Interviewer: We start with an antibody Fv against an XkdX family protein from Lactobacillaceae.

Target: MELTATDYEILKAIYTGRVSSGTPVNHFVDYCDNVIGGDPKPLVAAGYIVTDHNEINGLTEKGTKAYEAHAAQESNS

Starting design: VH: EVQLQESGAELMKPGASVKISCKATGYTFTSYYMEWIKQRPGHSLEWIGEIDPEDGDTYYNEKVKGKVTFTADASSNTAYMQLSSLTSEDSAVYYCARMASSNYYWGQGTTLTVSS VL: DIELTQSPATLSVTPGDSVSLSCRASQSVGVFLHWYQQKSHESPRLLIKYANKLQSGIPSRFSGSGSGTDFTLSINSVETEDFGVYFCQQIKRYPLTFGGGTKLDIK

A model of the two together, with the target as the first chain:
């Protein structure tokens, strides 16, 4: 899956704690649509985001590494 | 245009059960959660819970567990809330709402009166 | 549960006055806070979502600010149609909760 700039902003929101564990998935989806302009559902399906019974529960290892690699590249440019 | 049309006012006796309906039009019913909210006269809004109409998954406020059951019928685009073992504490206006996407929509409210 | 405390409970003003309504959360909700208006015998109407995003169709005299635990709804130059009750709602954590409301009355 090729991640967009918007996808990385969604991962960033979880990574930095702006969206904490326990946030309802459906309301996080709405937040992404209204605030970021993106859709987190493909990221959940592709294994970047951890969910637990309709709640966000952080990033997976895959999600964490994807965001950290992206953030490292942005700080070098 | 999105519209949520609730069933009509109910006058019920204590101990009975009631089922309130919320018919959705103007959007894909299974794409968005349906919220249920209670408002007693002169009180604030109280979130009862929500249902995903796609698969029937529900989340209930702990205060109402055992009192309330949500269902959804995708063939009729209608969400339902059943209240059991009614008491005077259940007298309120009940709203269904879609709290998602560019606009949020609320039903017109169903007034439930529980009286002996 | 995250408790939302609204103050004042009632605010009496003359049309043309500017007002600020407070909503305070018992723990951080980030920007996951909405503002609603409810007039007598009507369903709530969404004014502001995610603390400061004005809903389409809502007059620009309404604005929201804050994050974390302290939030403000501001109405510049109150009009007669603005009288009613204002509620905040958090959607950060289950159970979703509403504040107790601020009633905006004509003086």
């Amino acid at each position: 899956m090729e991640l967009t700039a918007t996808d990385y902003e969604i991962l960033k929101a979880i990574y930095t704690g702006r969206v904490s564990s326990g946030t309802p998935v459906n309301h996080f989806v709405d937040y992404c649509d209204n605030v970021i302009g993106g859709d987190p559902k493909p990221l959940v399906a592709a294994g970047y985001i951890v969910t637990d019974h309709n709640e966000i529960n952080g990033l997976t290892e895959k999600g964490t590494k994807a965001y950290e690699a992206h953030a490292a590249q942005e700080s070098n440019s | 245009e999105v519209q949520l049309q609730e069933s009509g006012a109910e006058l019920m006796k204590p101990g009975a059960s009631v089922k309130i309906s919320c018919k959705a039009t103007g959007y894909t019913f299974t794409s968005y959660y349906m919220e249920w909210i209670k408002q007693r006269p002169g009180h604030s809004l109280e979130w009862i819970g929500e249902i995903d109409p796609e698969d029937g998954d529900t989340y209930y406020n702990e205060k109402v567990k055992g009192k309330v059951t949500f269902t959804a019928d995708a063939s009729s685009n209608t969400a339902y809330m059943q209240l059991s073992s009614l008491t005077s504490e259940d007298s309120a206006v009940y709203y269904c709402a879609r709290m998602a996407s560019s606009n949020y929509y609320w039903g017109q409210g169903t007034t439930l009166t529980v009286s002996s | 549960d995250i408790e939302l405390t609204q103050s004042p409970a009632t605010l009496s003003v003359t049309p043309g006055d500017s007002v600020s309504l407070s909503c305070r959360a018992s723990q951080s909700v980030g920007v996951f806070l909405h503002w609603y208006q409810q007039k007598s015998h009507e369903s709530p109407r969404l004014l502001i979502k995610y603390a400061n995003k004005l809903q389409s169709g809502i007059p620009s005299r309404f604005s929201g600010s804050g994050s974390g635990t302290d939030f403000t709804l501001s109405i510049n130059s109150v009009e007669t149609e603005d009288f009613g009750v204002y509620f905040c709602q958090q959607i950060k954590r289950y159970p979703l909760t509403f504040g107790g409301g601020t009633k905006l009355d004509i003086k």

How does it sit?

Designer: Mostly on its light chain. Binder residues are marked HC (heavy) or LC (light) and numbered sequentially along each chain; unmarked residues are the target's. LC Y50 lies against helical D30, Y31, N34 and V35, while LC I91 and LC L96 meet H27. The heavy chain reaches N26, H27, D30 and N54. All structures and verdicts here come from computation, not from measured binding.

Interviewer: What does HC S101D + LC V31F do?

Designer: The HC S101 backbone hydrogen-bonds to D30, and LC V31 grazes R18 and Y31. With the substitutions, predicted binding is much weaker, and no reliable pose emerges. An aspartate beside D30 may be repelled, but that is inference.

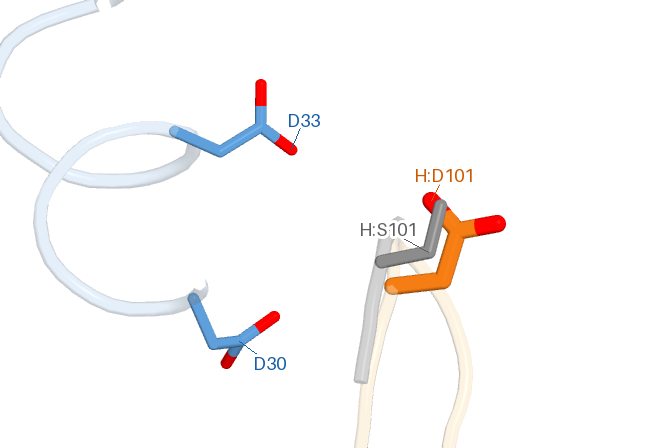
HC S101D near target D30 and D33, with the old side chain gray, the new orange and target residues blue. Dashes in these pictures mark polar contacts in a single prediction; only those that persist from model to model count as bonds in the text.

Interviewer: And HC Y33E + LC G30W + LC K92N?

Designer: HC Y33 rests on N26 and hydrogen-bonds to N54, LC G30 has no steady contact, and LC K92 skims the loop around S20. This variant is far superior by the score and becomes the working design. LC W30 covers A13, R18, V19 and Y31, LC N92 hydrogen-bonds to S20 and T23, and HC E33 keeps only N26. Gripping that loop probably helps.

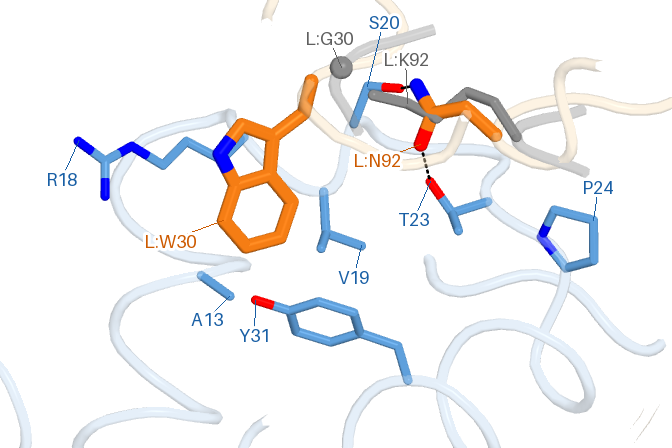
LC K92N and LC G30W with target R18, V19, S20, T23 and Y31.

Interviewer: What about LC Y50W + LC I91V?

Designer: LC Y50 hydrogen-bonds to D30 and the Y31 backbone, and LC I91 touches H27. Predicted binding is stronger, so both substitutions carry forward. The tryptophan spreads along the helix and hydrogen-bonds to N34, the valine still reaches H27, and LC K49 gains a salt bridge to D30. Either substitution could be responsible.

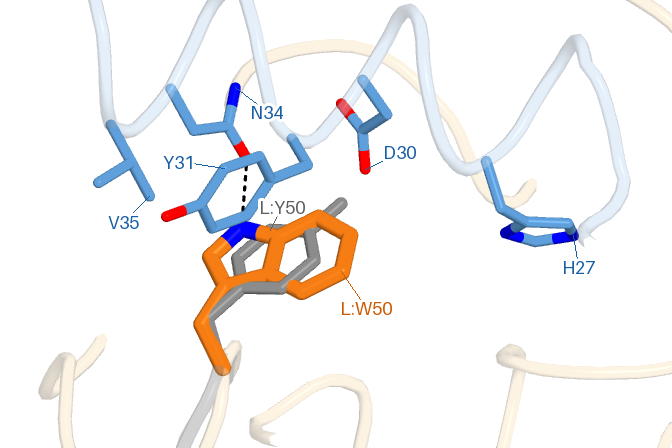
LC Y50W with target H27, D30, Y31, N34 and V35.

Interviewer: How does HC N103D + LC W30N + LC W50Y fare?

Designer: HC N103 has no steady contact, LC W30 covers R18, V19 and Y31, and LC W50 lines the helix. The combination is expected to enhance affinity and becomes the working design. LC N30 hydrogen-bonds to the G17 and R18 backbones, and LC Y50 to D30 and the H27 and Y31 backbones. HC A100 settles against N26 and H27, while HC D103 stays unengaged. The added hydrogen bonds plausibly outweigh the lost bulk.

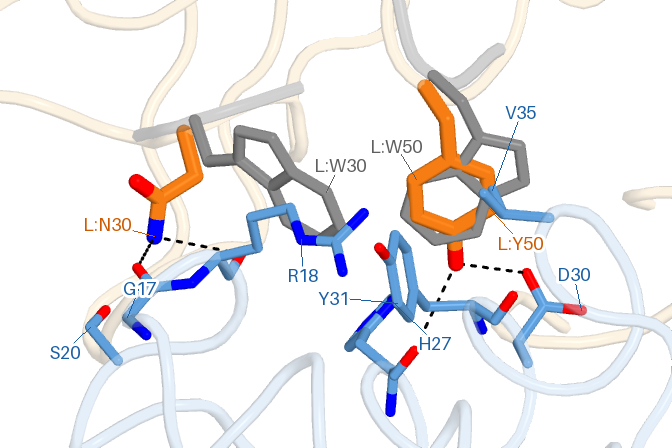
LC W50Y and LC W30N with target G17, R18, H27, D30 and Y31.

Interviewer: And HC E50D + LC N30G + LC L96S?

Designer: HC E50 hydrogen-bonds to N26, LC N30 holds G17 and R18, and LC L96 touches H27. Predicted binding is weaker. HC D50 keeps its bond, but both smaller light-chain residues lose contact, as does HC A100, which likely explains the decline.

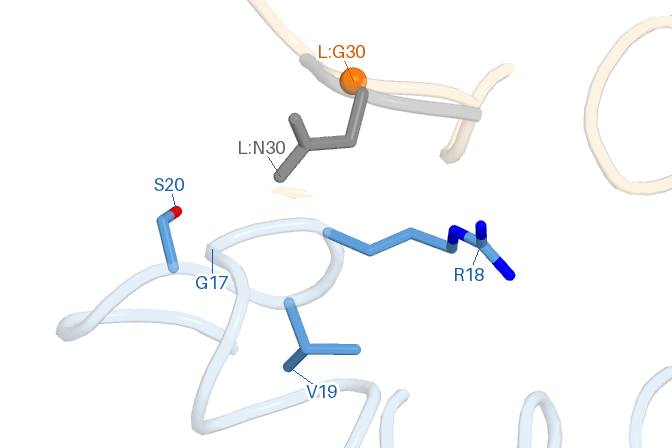
LC N30G with target G17, R18, V19 and S20.

Interviewer: What happens with HC D57E + HC S102G + HC Y104N?

Designer: HC D57 hydrogen-bonds to N54, while the other two only brush the helix near D30. The set is predicted to be harmless but no better, so it is not kept. The N54 bond goes, and HC E35 gains one to H27. These positions seem tolerant.

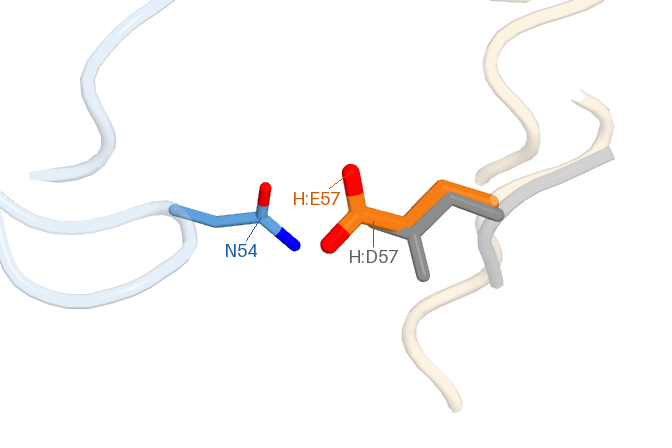
HC D57E beside target N54.

Interviewer: What about LC V91Y + LC N92Q?

Designer: LC V91 sits against H27, and LC N92 hydrogen-bonds to S20 and T23. By the score, this variant is far inferior. The tyrosine reaches H27 and D30, but the glutamine loses the loop bonds, and the HC A100 contacts and LC K49 salt bridge disappear. The larger ring may crowd the interface.

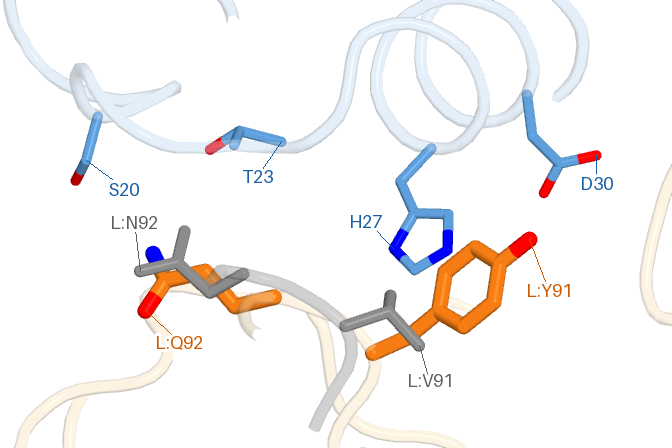
LC N92Q and LC V91Y with target S20, T23, H27 and D30.

Interviewer: And HC Y104H + LC N30H + LC N92H?

Designer: HC Y104 grazes H27 and D30, while the asparagines hold G17, R18, S20 and T23. The histidines are expected to reduce affinity sharply. HC H104 has no steady contact and the R18 backbone bond goes, yet both light-chain histidines still hydrogen-bond to the loop. The contacts do not explain so large a drop.

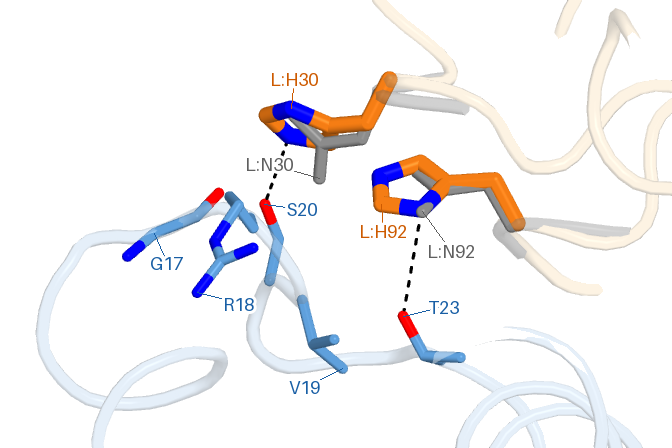
LC N92H and LC N30H with target G17, R18, S20 and T23.

Interviewer: How about LC V31F + LC Y50M + LC K53N?

Designer: LC V31 touches Y31, LC Y50 bonds along the helix, and LC K53 meets V35. Predicted binding is much weaker. Methionine still touches D30 and Y31 but makes none of tyrosine's hydrogen bonds, LC F31 contacts R18 instead, and LC N53 hardly reaches the target. A looser hold on the helix is the likely cause.

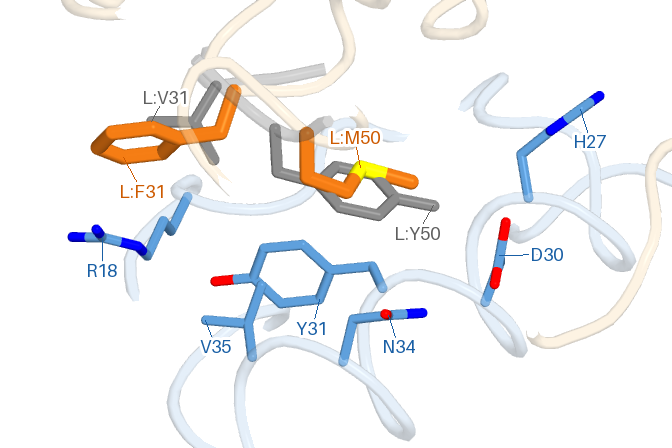
LC Y50M and LC V31F with target R18, D30, Y31, N34 and V35.

Interviewer: What does LC V91Y + LC N92M + LC Y94F do?

Designer: LC V91 meets H27, LC N92 holds S20 and T23, and LC Y94 rests on P24, N54 and E55. This set is predicted to be very harmful. Methionine keeps only a backbone bond to T23, phenylalanine trades N54 and E55 for H27, and LC Y91 reaches D30 while HC A100 disengages. Lost polar contacts and crowding may both contribute.

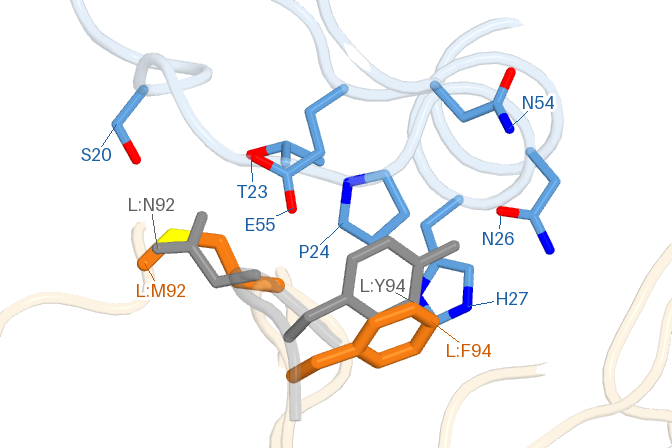
LC Y94F and LC N92M with target S20, T23, P24, H27, N54 and E55.

Interviewer: And LC N30G + LC V91Y?

Designer: LC N30 bonds to the G17 and R18 backbones, and LC V91 touches H27. Predicted binding is far weaker. Glycine loses those bonds, although LC V31 picks up R18. Tyrosine keeps H27, but HC A100 again loses contact, consistent with too much bulk nearby.

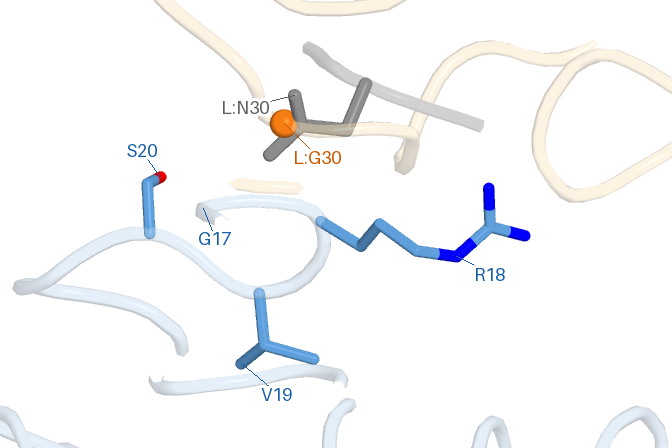
LC N30G beside target G17, R18, V19 and S20.

Interviewer: What about HC E35V + LC F32M + LC Y50W?

Designer: HC E35 brushes N26, LC F32 nestles among V19, T23 and Y31, and LC Y50 lines the helix. The variant is inferior by the score. Valine has no steady contact, methionine keeps only Y31, and tryptophan swaps tyrosine's hydrogen bonds for one to N34. Since LC W50 appeared in an earlier improvement, I suspect the lost phenylalanine ring, though nothing isolates it.

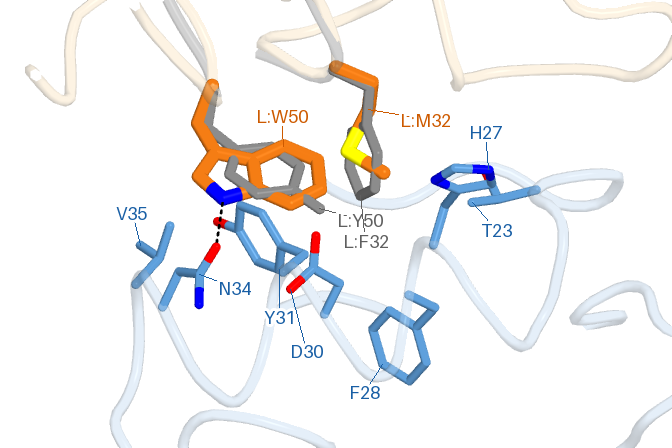
LC Y50W and LC F32M with target T23, D30, Y31, N34 and V35.

Interviewer: How does HC S101D + LC F32V + LC R93Y fare?

Designer: HC S101 now just grazes D30, LC F32 contacts V19, T23 and Y31, and LC R93 skims S21, G22 and P24. A large reduction in affinity is expected, and the pose is too uncertain to read. Repulsion from D30 would fit both HC S101D variants, but shrinking LC F32 could also matter.

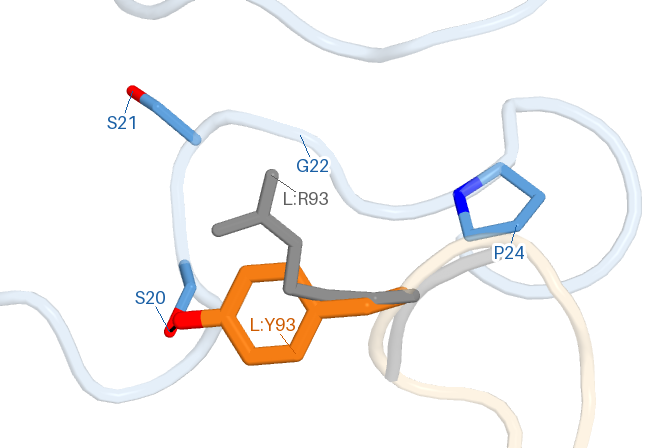
LC R93Y with target S20, S21, G22 and P24.

Interviewer: And HC Y59D + LC F32L + LC Y50N?

Designer: HC Y59 hydrogen-bonds to E55, while LC F32 and LC Y50 both lean on Y31 and its surroundings. Predicted binding is much weaker, with no dependable placement. Removing the rings probably costs packing, and the aspartate may repel E55.

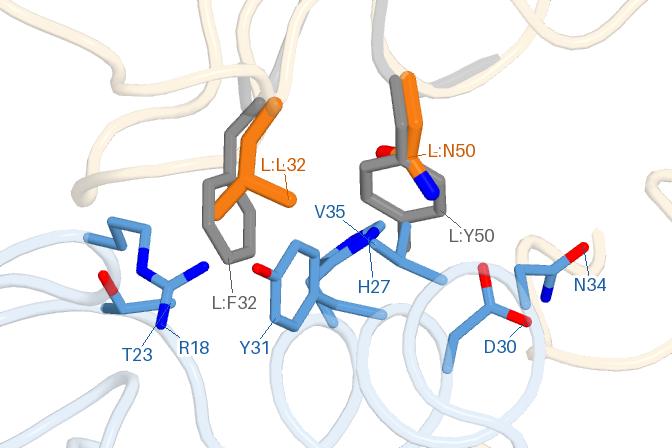
LC Y50N and LC F32L, laid onto the working design's pose, with target T23, H27, D30 and Y31.

Interviewer: What happens with LC N30G + LC N92Q?

Designer: These asparagines hold G17, R18, S20 and T23. Replacing them is predicted to be harmful. Glycine loses contact, while glutamine keeps an S20 bond and a backbone bond to T23, suggesting a looser grip. Each substitution fares worse when paired with LC V91Y instead, which points to that tyrosine as especially costly.

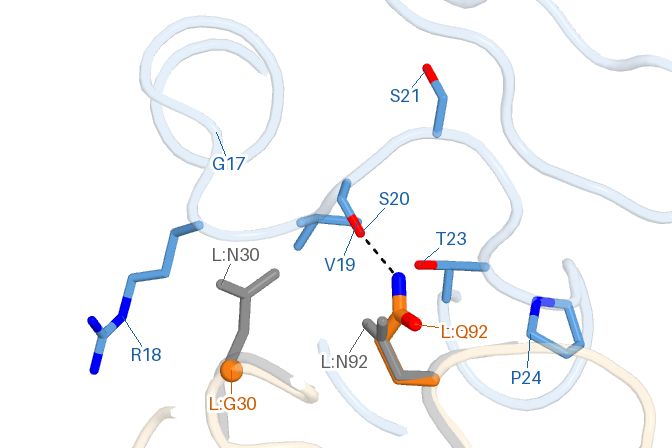
LC N92Q and LC N30G with target G17, R18, S20 and T23.

Interviewer: What about HC A100S + LC V31I + LC V91Y?

Designer: HC A100 touches N26 and H27, LC V31 meets Y31, and LC V91 meets H27. This variant is far inferior by the score. No trustworthy pose shows why, though the result matches every other variant carrying LC V91Y.

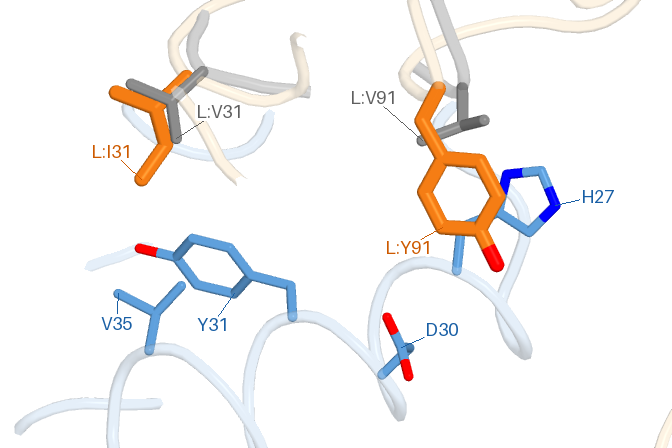
LC V91Y and LC V31I with target H27, D30, Y31 and V35.

Interviewer: Which design comes out best overall?

Designer: The one carrying HC Y33E + HC N103D + LC G30N + LC I91V + LC K92N. Its predicted binding is much stronger than the starting design's, and its interface is modelled with confidence.

Final design: VH: EVQLQESGAELMKPGASVKISCKATGYTFTSYEMEWIKQRPGHSLEWIGEIDPEDGDTYYNEKVKGKVTFTADASSNTAYMQLSSLTSEDSAVYYCARMASSDYYWGQGTTLTVSS VL: DIELTQSPATLSVTPGDSVSLSCRASQSVNVFLHWYQQKSHESPRLLIKYANKLQSGIPSRFSGSGSGTDFTLSINSVETEDFGVYFCQQVNRYPLTFGGGTKLDIK

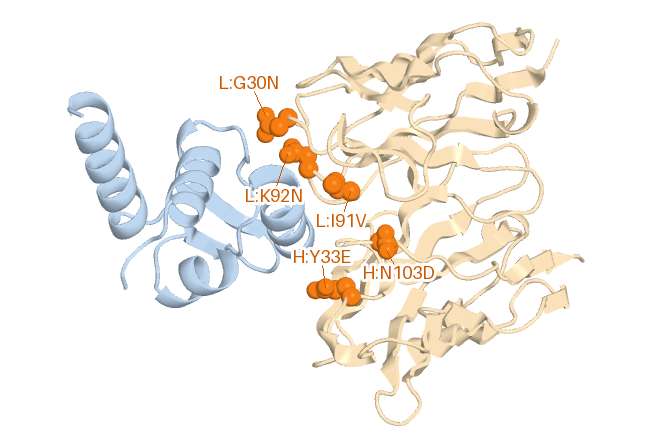
The final complex, with the target pale blue, the binder pale orange and side chains that differ from the start as orange spheres.

Interviewer: So what does this target want?

Designer: Substitutions always come in groups here, so individual roles are inferred. The predictions favor short hydrogen-bonding side chains, LC N30 and LC N92, against the loop from G17 to T23. Around Y31 they favor aromatics, LC F32 and LC Y50, with LC K49 offering a positive charge to D30. Near H27 they favor aliphatic packing from LC V91, LC L96 and HC A100. HC E50 bonds to N26, while HC Y59 and LC Y94 meet E55.

They disfavor tyrosine at LC 91, glycine at LC 30, longer side chains at LC 92, losing the rings at LC 32 or LC 50, and aspartate at HC 101 beside the target's D30.